# Side-chain replacements in a minibinder against a KaiC-like protein

The target was an archaeal KaiC-like domain-containing protein.

Target sequence: MNLKIEDELKKLPKDFIVLTIVPSEHYSETNLKLLDFLIKKGNGTYITINKPYNSLIKNLKEKGLSLDNLYFIDCITKELRESTLGENCSFIESPQDLTGVAIALDSIFKKDDHNFIYLDSIDTLGIYNDSEKLIKFFHFLTGKIKLHNLSGAIIGVHEETDKKVISKLTQFCDKVIDLT

Starting binder sequence: MRIIKLRVYLNDDGNLILIIIDKDEDTGEETEETIEVEVNIKDIPDDPFDVYQFIGDKLMEIIDGLNLKINRVRSYQDEDGKPIIDLIKKFKNN

All structures and binding outcomes described here were predicted by computer, not measured.

## 1. Mutant K90->I

Binder K90, on strand 5, lay against target L80 and L85. Replacing it was predicted to be neutral, and the starting design was retained. Isoleucine touched only L85, and binder M1 and F49 lost some packing. The lysine's aliphatic stem probably served these leucines well enough already.

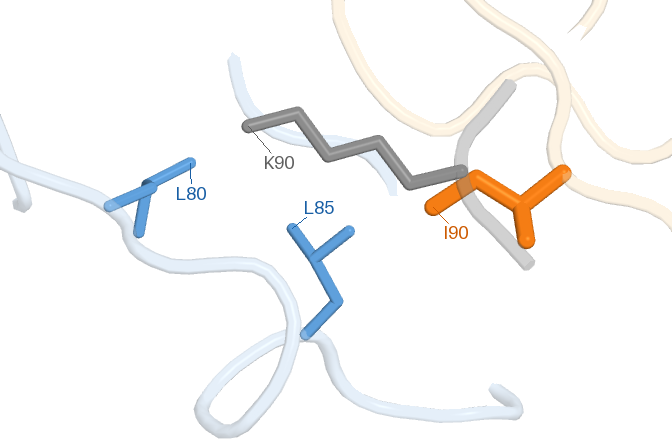
K90->I beside target L80 and L85, with the old side chain gray, the new one orange and target residues blue. Here and below, any dashes link polar atoms that lie close in one sampled model; the text counts only contacts that most of the models share.

## 2. Mutant Y52->F/V73->M

Binder Y52, on helix 1, touched target T99. V73, on strand 4, formed backbone hydrogen bonds with target F91 and E93 and nestled among I92, G100 and I103. Predicted affinity fell, and no reliable binding geometry emerged. Methionine may have been too long for the valine's niche, although the missing tyrosine hydroxyl could also have mattered.

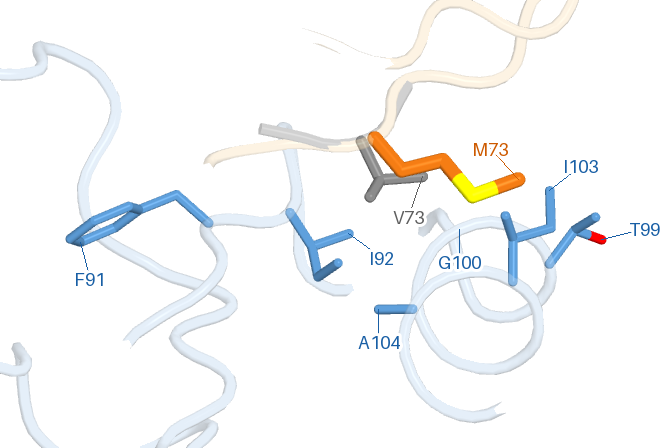
V73->M, superimposed on the earlier design's pose, among target I92, G100 and I103.

## 3. Mutant R72->Y

From strand 4, binder R72 hydrogen-bonded to the backbone of target T77 and K78 and rested on K78 and L80. Tyrosine was predicted to be deleterious, leaving the binder's placement uncertain. A rigid ring with one hydroxyl presumably could not reproduce the bonds that arginine's flexible, guanidinium-tipped side chain offered this loop.

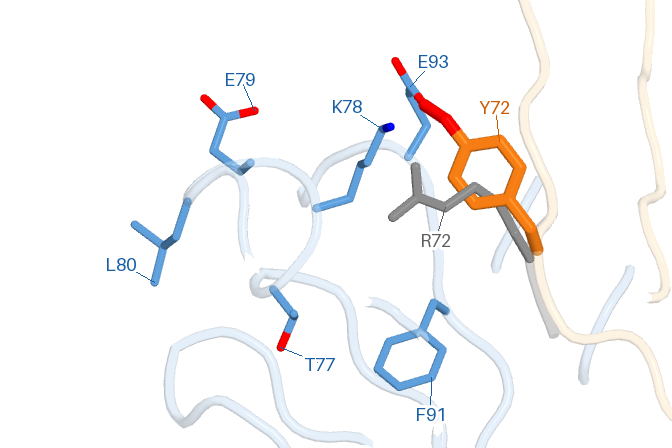
R72->Y near target T77, K78, L80 and E93.

## 4. Mutant F49->Y/F91->H

Binder F49, on helix 1, contacted target T99 and F140, while binder F91, on strand 5, grazed target L85. Together the replacements lowered predicted affinity, and the complex could not be modelled with confidence. Burying a hydroxyl near target F140 may have been costly, but its effect was not separated from the histidine's.

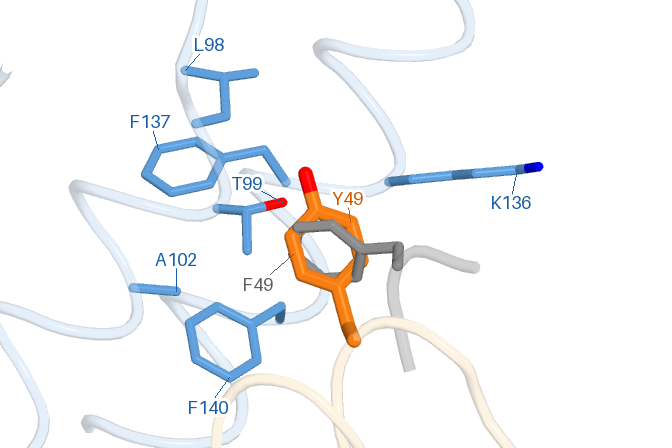
F49->Y with target T99, K136, F137 and F140.

## 5. Mutant Q53->F

Q53, on binder helix 1, leaned against target F140. Predicted affinity held steady with phenylalanine, so glutamine stayed. The ring reached target A102 as well as F140, but binder F49 lost contact with target T99, suggesting that packing had merely been redistributed.

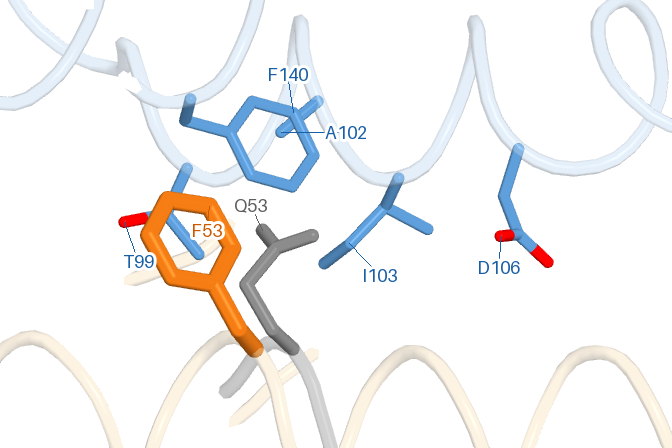
Q53->F beside target T99, A102 and F140.

## 6. Mutant K69->T

Binder K69, in the loop before strand 4, donated a hydrogen bond to target N88. With threonine, predicted affinity dropped and no dependable pose was found. The short, branched side chain probably lacked the reach, and perhaps the charge, to engage this target loop.

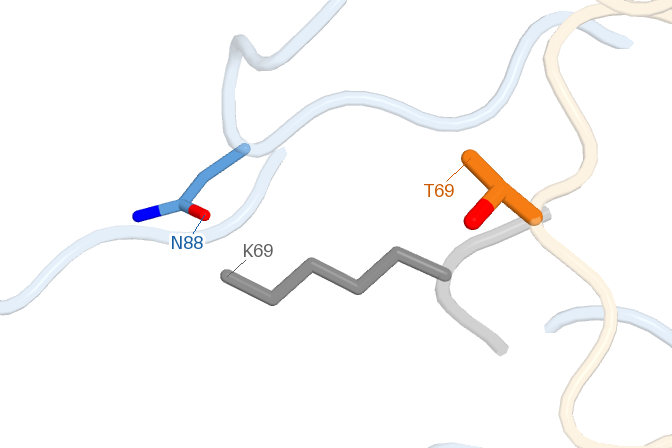
K69->T, overlaid on the earlier design's pose, near target N88.

## 7. Mutant V39->A

V39 occupied a binder loop and made no lasting contact with the target. Predicted affinity rose sharply, and this mutant became the best design so far.

Alanine made no lasting contact either, but the interface changed elsewhere. Binder P48 met target T99, while binder F49 gained a backbone hydrogen bond to T99 and packing against target K136. Binder D57 no longer sat close to the like-charged target D106. The contacts of binder Q53 with target F140 and binder K69 with target N88 were lost. The smaller residue may have acted indirectly, letting helix 1 settle more favorably.

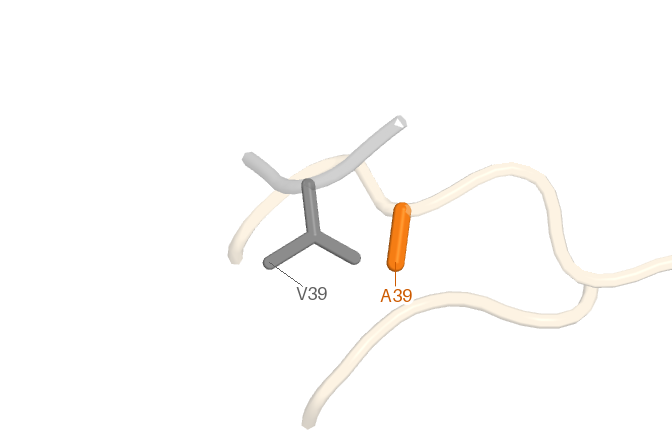
V39->A, with no target residue near enough to be drawn.

## 8. Mutant G65->K/N71->D/F91->I

Binder N71, on strand 4, paired its backbone with that of target F91. Neither G65 on helix 1 nor the binder's own F91 consistently touched the target. The combination was predicted to be beneficial and was carried forward.

D71 preserved the backbone pairing, and K65 and I91 stayed out of the interface. Binder K69 now touched target Y71 and bonded to the C89 backbone, while the salt bridge to target E93 passed from binder R74 to R72. Better seating of strand 4 was a plausible cause, though no single replacement could be credited.

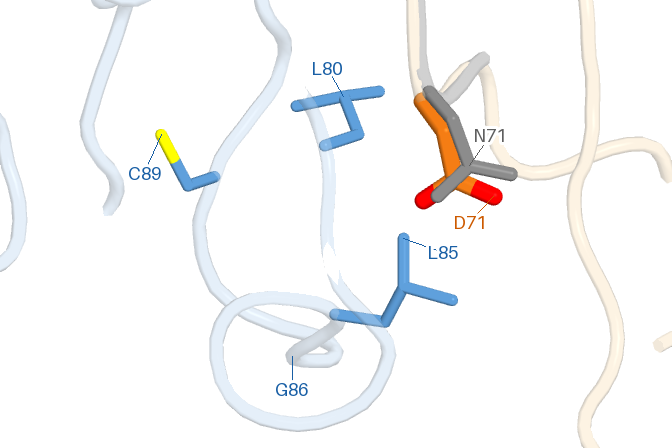
N71->D near target L80, L85, G86 and C89.

## 9. Mutant F49->E/V73->G/K89->N

Binder F49 engaged target T99 and F140, binder V73 filled the niche at target I92, G100 and I103, and K89 on strand 5 had no regular partner. Predicted affinity fell steeply, with no trustworthy complex. Glutamate brought charge to a largely nonpolar patch, and glycine removed a strand-favoring side chain, so both hydrophobic anchors were probably compromised.

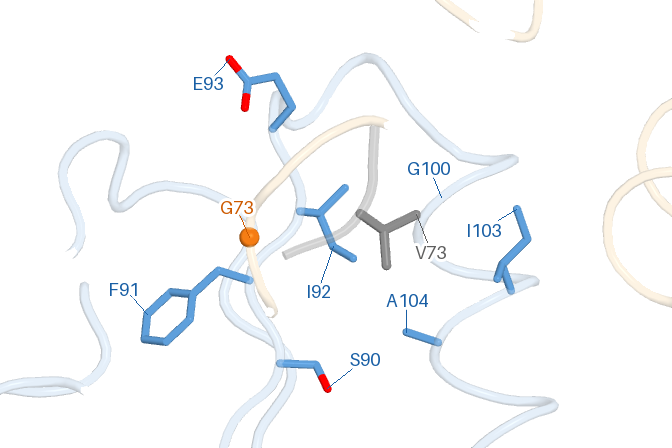
V73->G, placed on the earlier design's pose, among target I92, G100 and I103.

## 10. Mutant E61->D/K69->E

E61, on binder helix 1, only brushed target K110, whereas binder K69 contacted target Y71 and the C89 backbone. The pair was predicted to be deleterious. D61 formed a salt bridge with K110, but E69 had no stable contact. Glutamate cannot donate a hydrogen bond to a backbone carbonyl, and that loss apparently outweighed the new ion pair, in keeping with the threonine result.

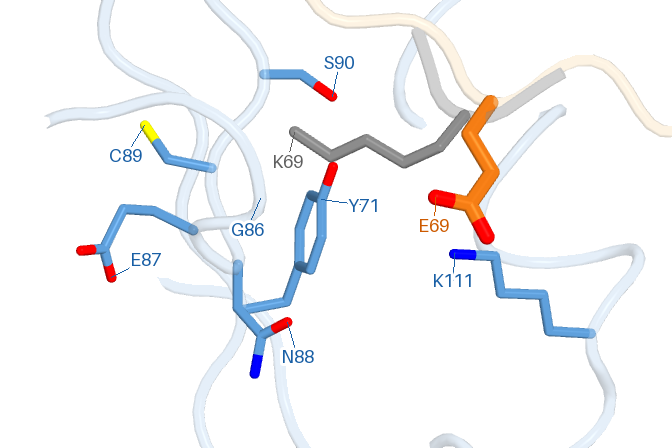
K69->E with target Y71, E87, N88 and C89.

## 11. Mutant R72->D/V73->R/I85->M

Binder R72 held the target loop at T77, K78 and L80, touched target F91 and paired with E93. Binder V73 sat in its niche, and I85 on strand 5 touched target I103. A large fall in predicted affinity followed, and the binding mode became uncertain. Aspartate may have repelled target E93, while arginine probably fitted the small nonpolar niche poorly. The methionine's share was unknown.

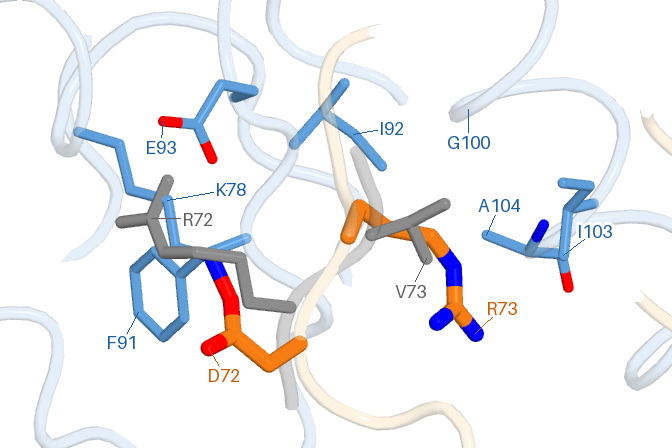
V73->R and R72->D beside target K78, I92, E93 and I103.

## 12. Mutant P48->E/F49->Q/I70->R

Binder P48 and F49 met target T99 from helix 1, with F49 also reaching F140. Binder loop residue I70 made a backbone hydrogen bond to target S90. These replacements were predicted to be strongly deleterious, and no credible pose remained. Exchanging nonpolar side chains for polar ones may have disrupted the interface, the binder's own fold, or both.

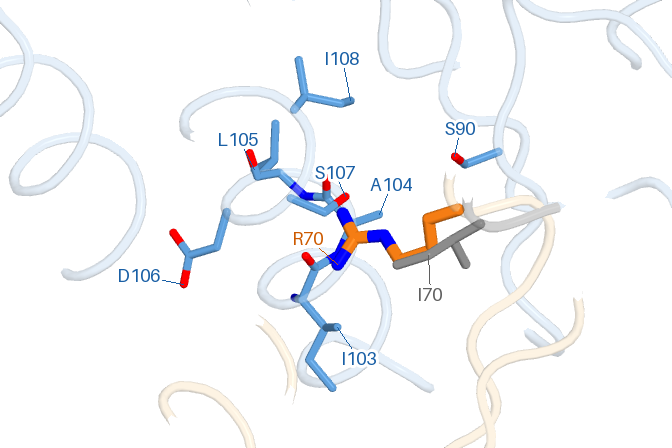
I70->R, mapped onto the earlier design's pose, near target S90, A104 and S107.

## 13. Mutant P83->L

P83, on binder strand 5, had no persistent target contact. Leucine raised predicted affinity and was incorporated into the best design so far. It reached target T99, while binder F49 exchanged its hydrogen bond to T99 for packing against target L98 and A102. Binder D47 also formed a salt bridge with target K136. Leucine probably extended the nonpolar cover around T99, and removing proline may have regularized the strand.

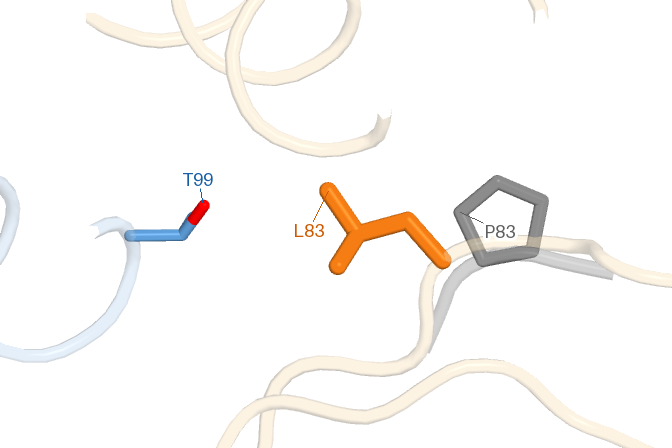
P83->L next to target T99.

## 14. Mutant F49->M/L59->P

Binder F49 now lay among target L98, T99, A102, K136, F137 and F140, and L59, also on helix 1, touched target I103. Predicted affinity plunged. M49 retained only L98, T99 and A102, and P59 lost contact. Binder D71 and V73 gained some packing, while S75 lost some. Both the missing aromatic ring and a proline within the helix were likely contributors.

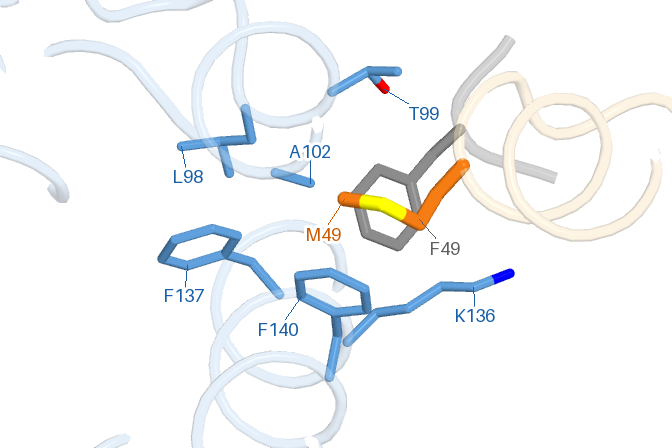
F49->M among target L98, T99, A102, F137 and F140.

## 15. Mutant K90->I

In the best design so far, binder K90 only skimmed target L80. Isoleucine left predicted affinity essentially unchanged and was not adopted. It contacted both L80 and L85 of the target, and binder K92 also reached L85. Extra hydrophobic contact here seemed to be worth little.

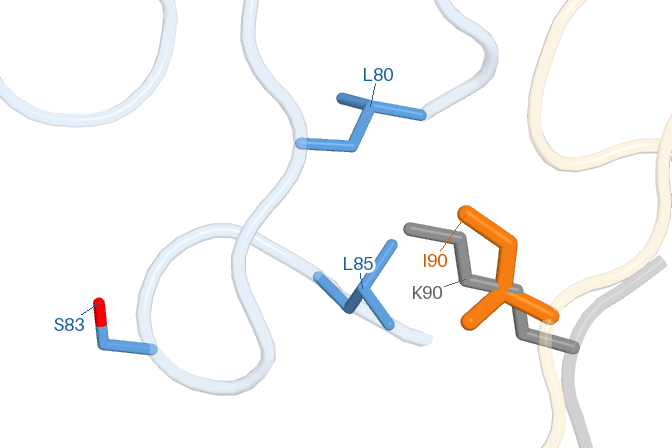
K90->I with target L80, S83 and L85.

## 16. Mutant D46->E

Binder D46, in the loop before helix 1, lacked a regular target partner. The replacement was predicted to be neutral and was set aside. E46 found no partner either, as might be expected of a conservative change. Elsewhere, binder K90 gained a hydrogen bond to the target L80 backbone, and binder K69 lost one to the target E87 backbone.

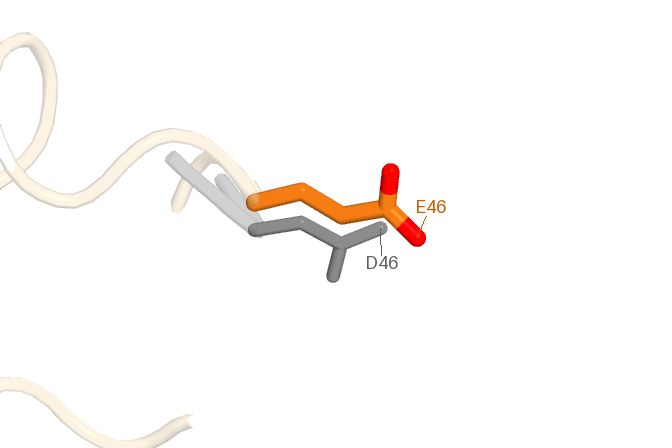
D46->E, with no target residue within drawing range.

## 17. Mutant N67->G/K89->R

Neither binder N67, in a loop, nor K89, on strand 5, maintained contact with the target. Predicted affinity rose, and both replacements were kept. G67 stayed clear of the target, R89 just brushed target E87, and binder K69 lost its bond to the E87 backbone. These contacts did not explain the gain, although an easier loop turn with glycine was one possibility.

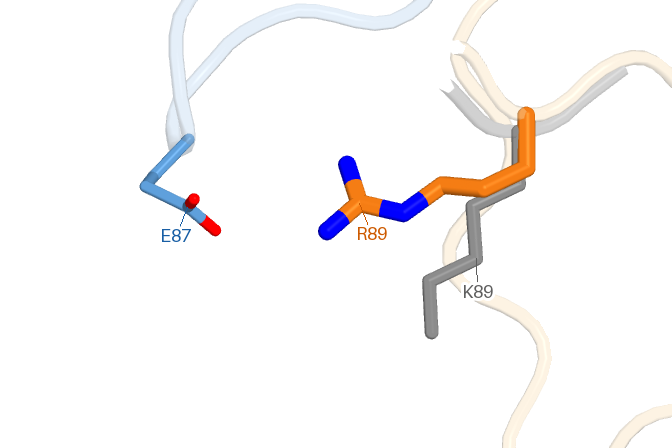
K89->R near target E87.

## 18. Mutant I35->E

I35, on binder strand 3, lay outside the interface. Glutamate made no appreciable difference to predicted affinity, and isoleucine was retained. Binder L59 gained contact with target I103, but E35 itself was probably too remote to contribute.

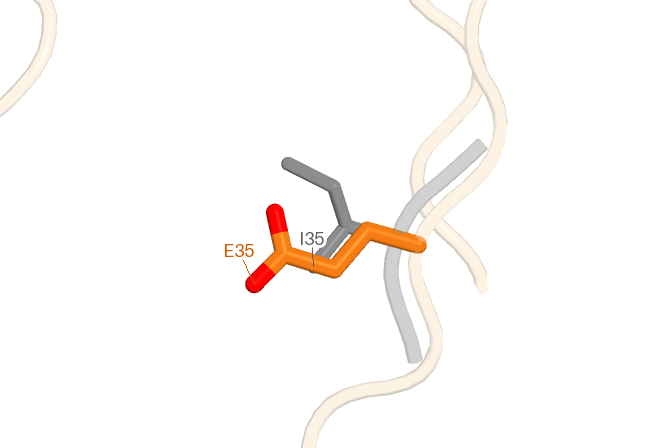
I35->E, with no target residue close enough to appear.

## What the predictions favored

The best design overall was mutant 17, which carried V39->A/G65->K/N67->G/N71->D/P83->L/K89->R/F91->I. Its complex was modelled confidently, and its predicted affinity was far above that of the starting design.

Final binder sequence: MRIIKLRVYLNDDGNLILIIIDKDEDTGEETEETIEVEANIKDIPDDPFDVYQFIGDKLMEIIDKLGLKIDRVRSYQDEDGKLIIDLIRKIKNN

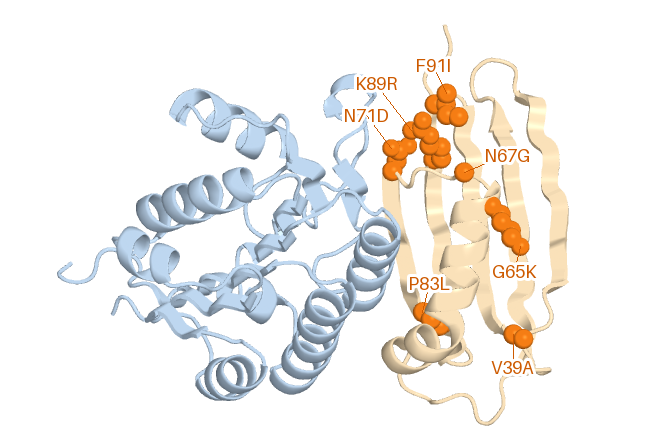
The whole final complex, with the target pale blue, the binder pale orange and side chains that differ from the start as orange spheres.

The predictions favored a binder that paired strand 4, through the backbones of residues 71 and 73, with target F91 and E93. Around this pairing they favored a compact hydrophobic valine at 73, arginine at 72 for the target's T77–L80 loop and E93, and lysine at 69 as a long hydrogen-bond donor near target C89. Against the target's helices, they favored phenylalanine at binder position 49, spanning target L98, T99, A102, F137 and F140, with leucine at 83 covering T99. The preferences at 49 and 73 were inferred only from combined replacements.

Predicted affinity suffered in mutants that put polar residues at those two anchors, resized residue 73, removed the basic side chains at 69 or 72, or placed proline at 59 in helix 1. Added hydrophobicity at 53 or 90 brought no clear benefit. Most retained replacements lay at positions with little direct target contact, suggesting that the predictions favored preserving the anchors while adjusting the scaffold that presented them.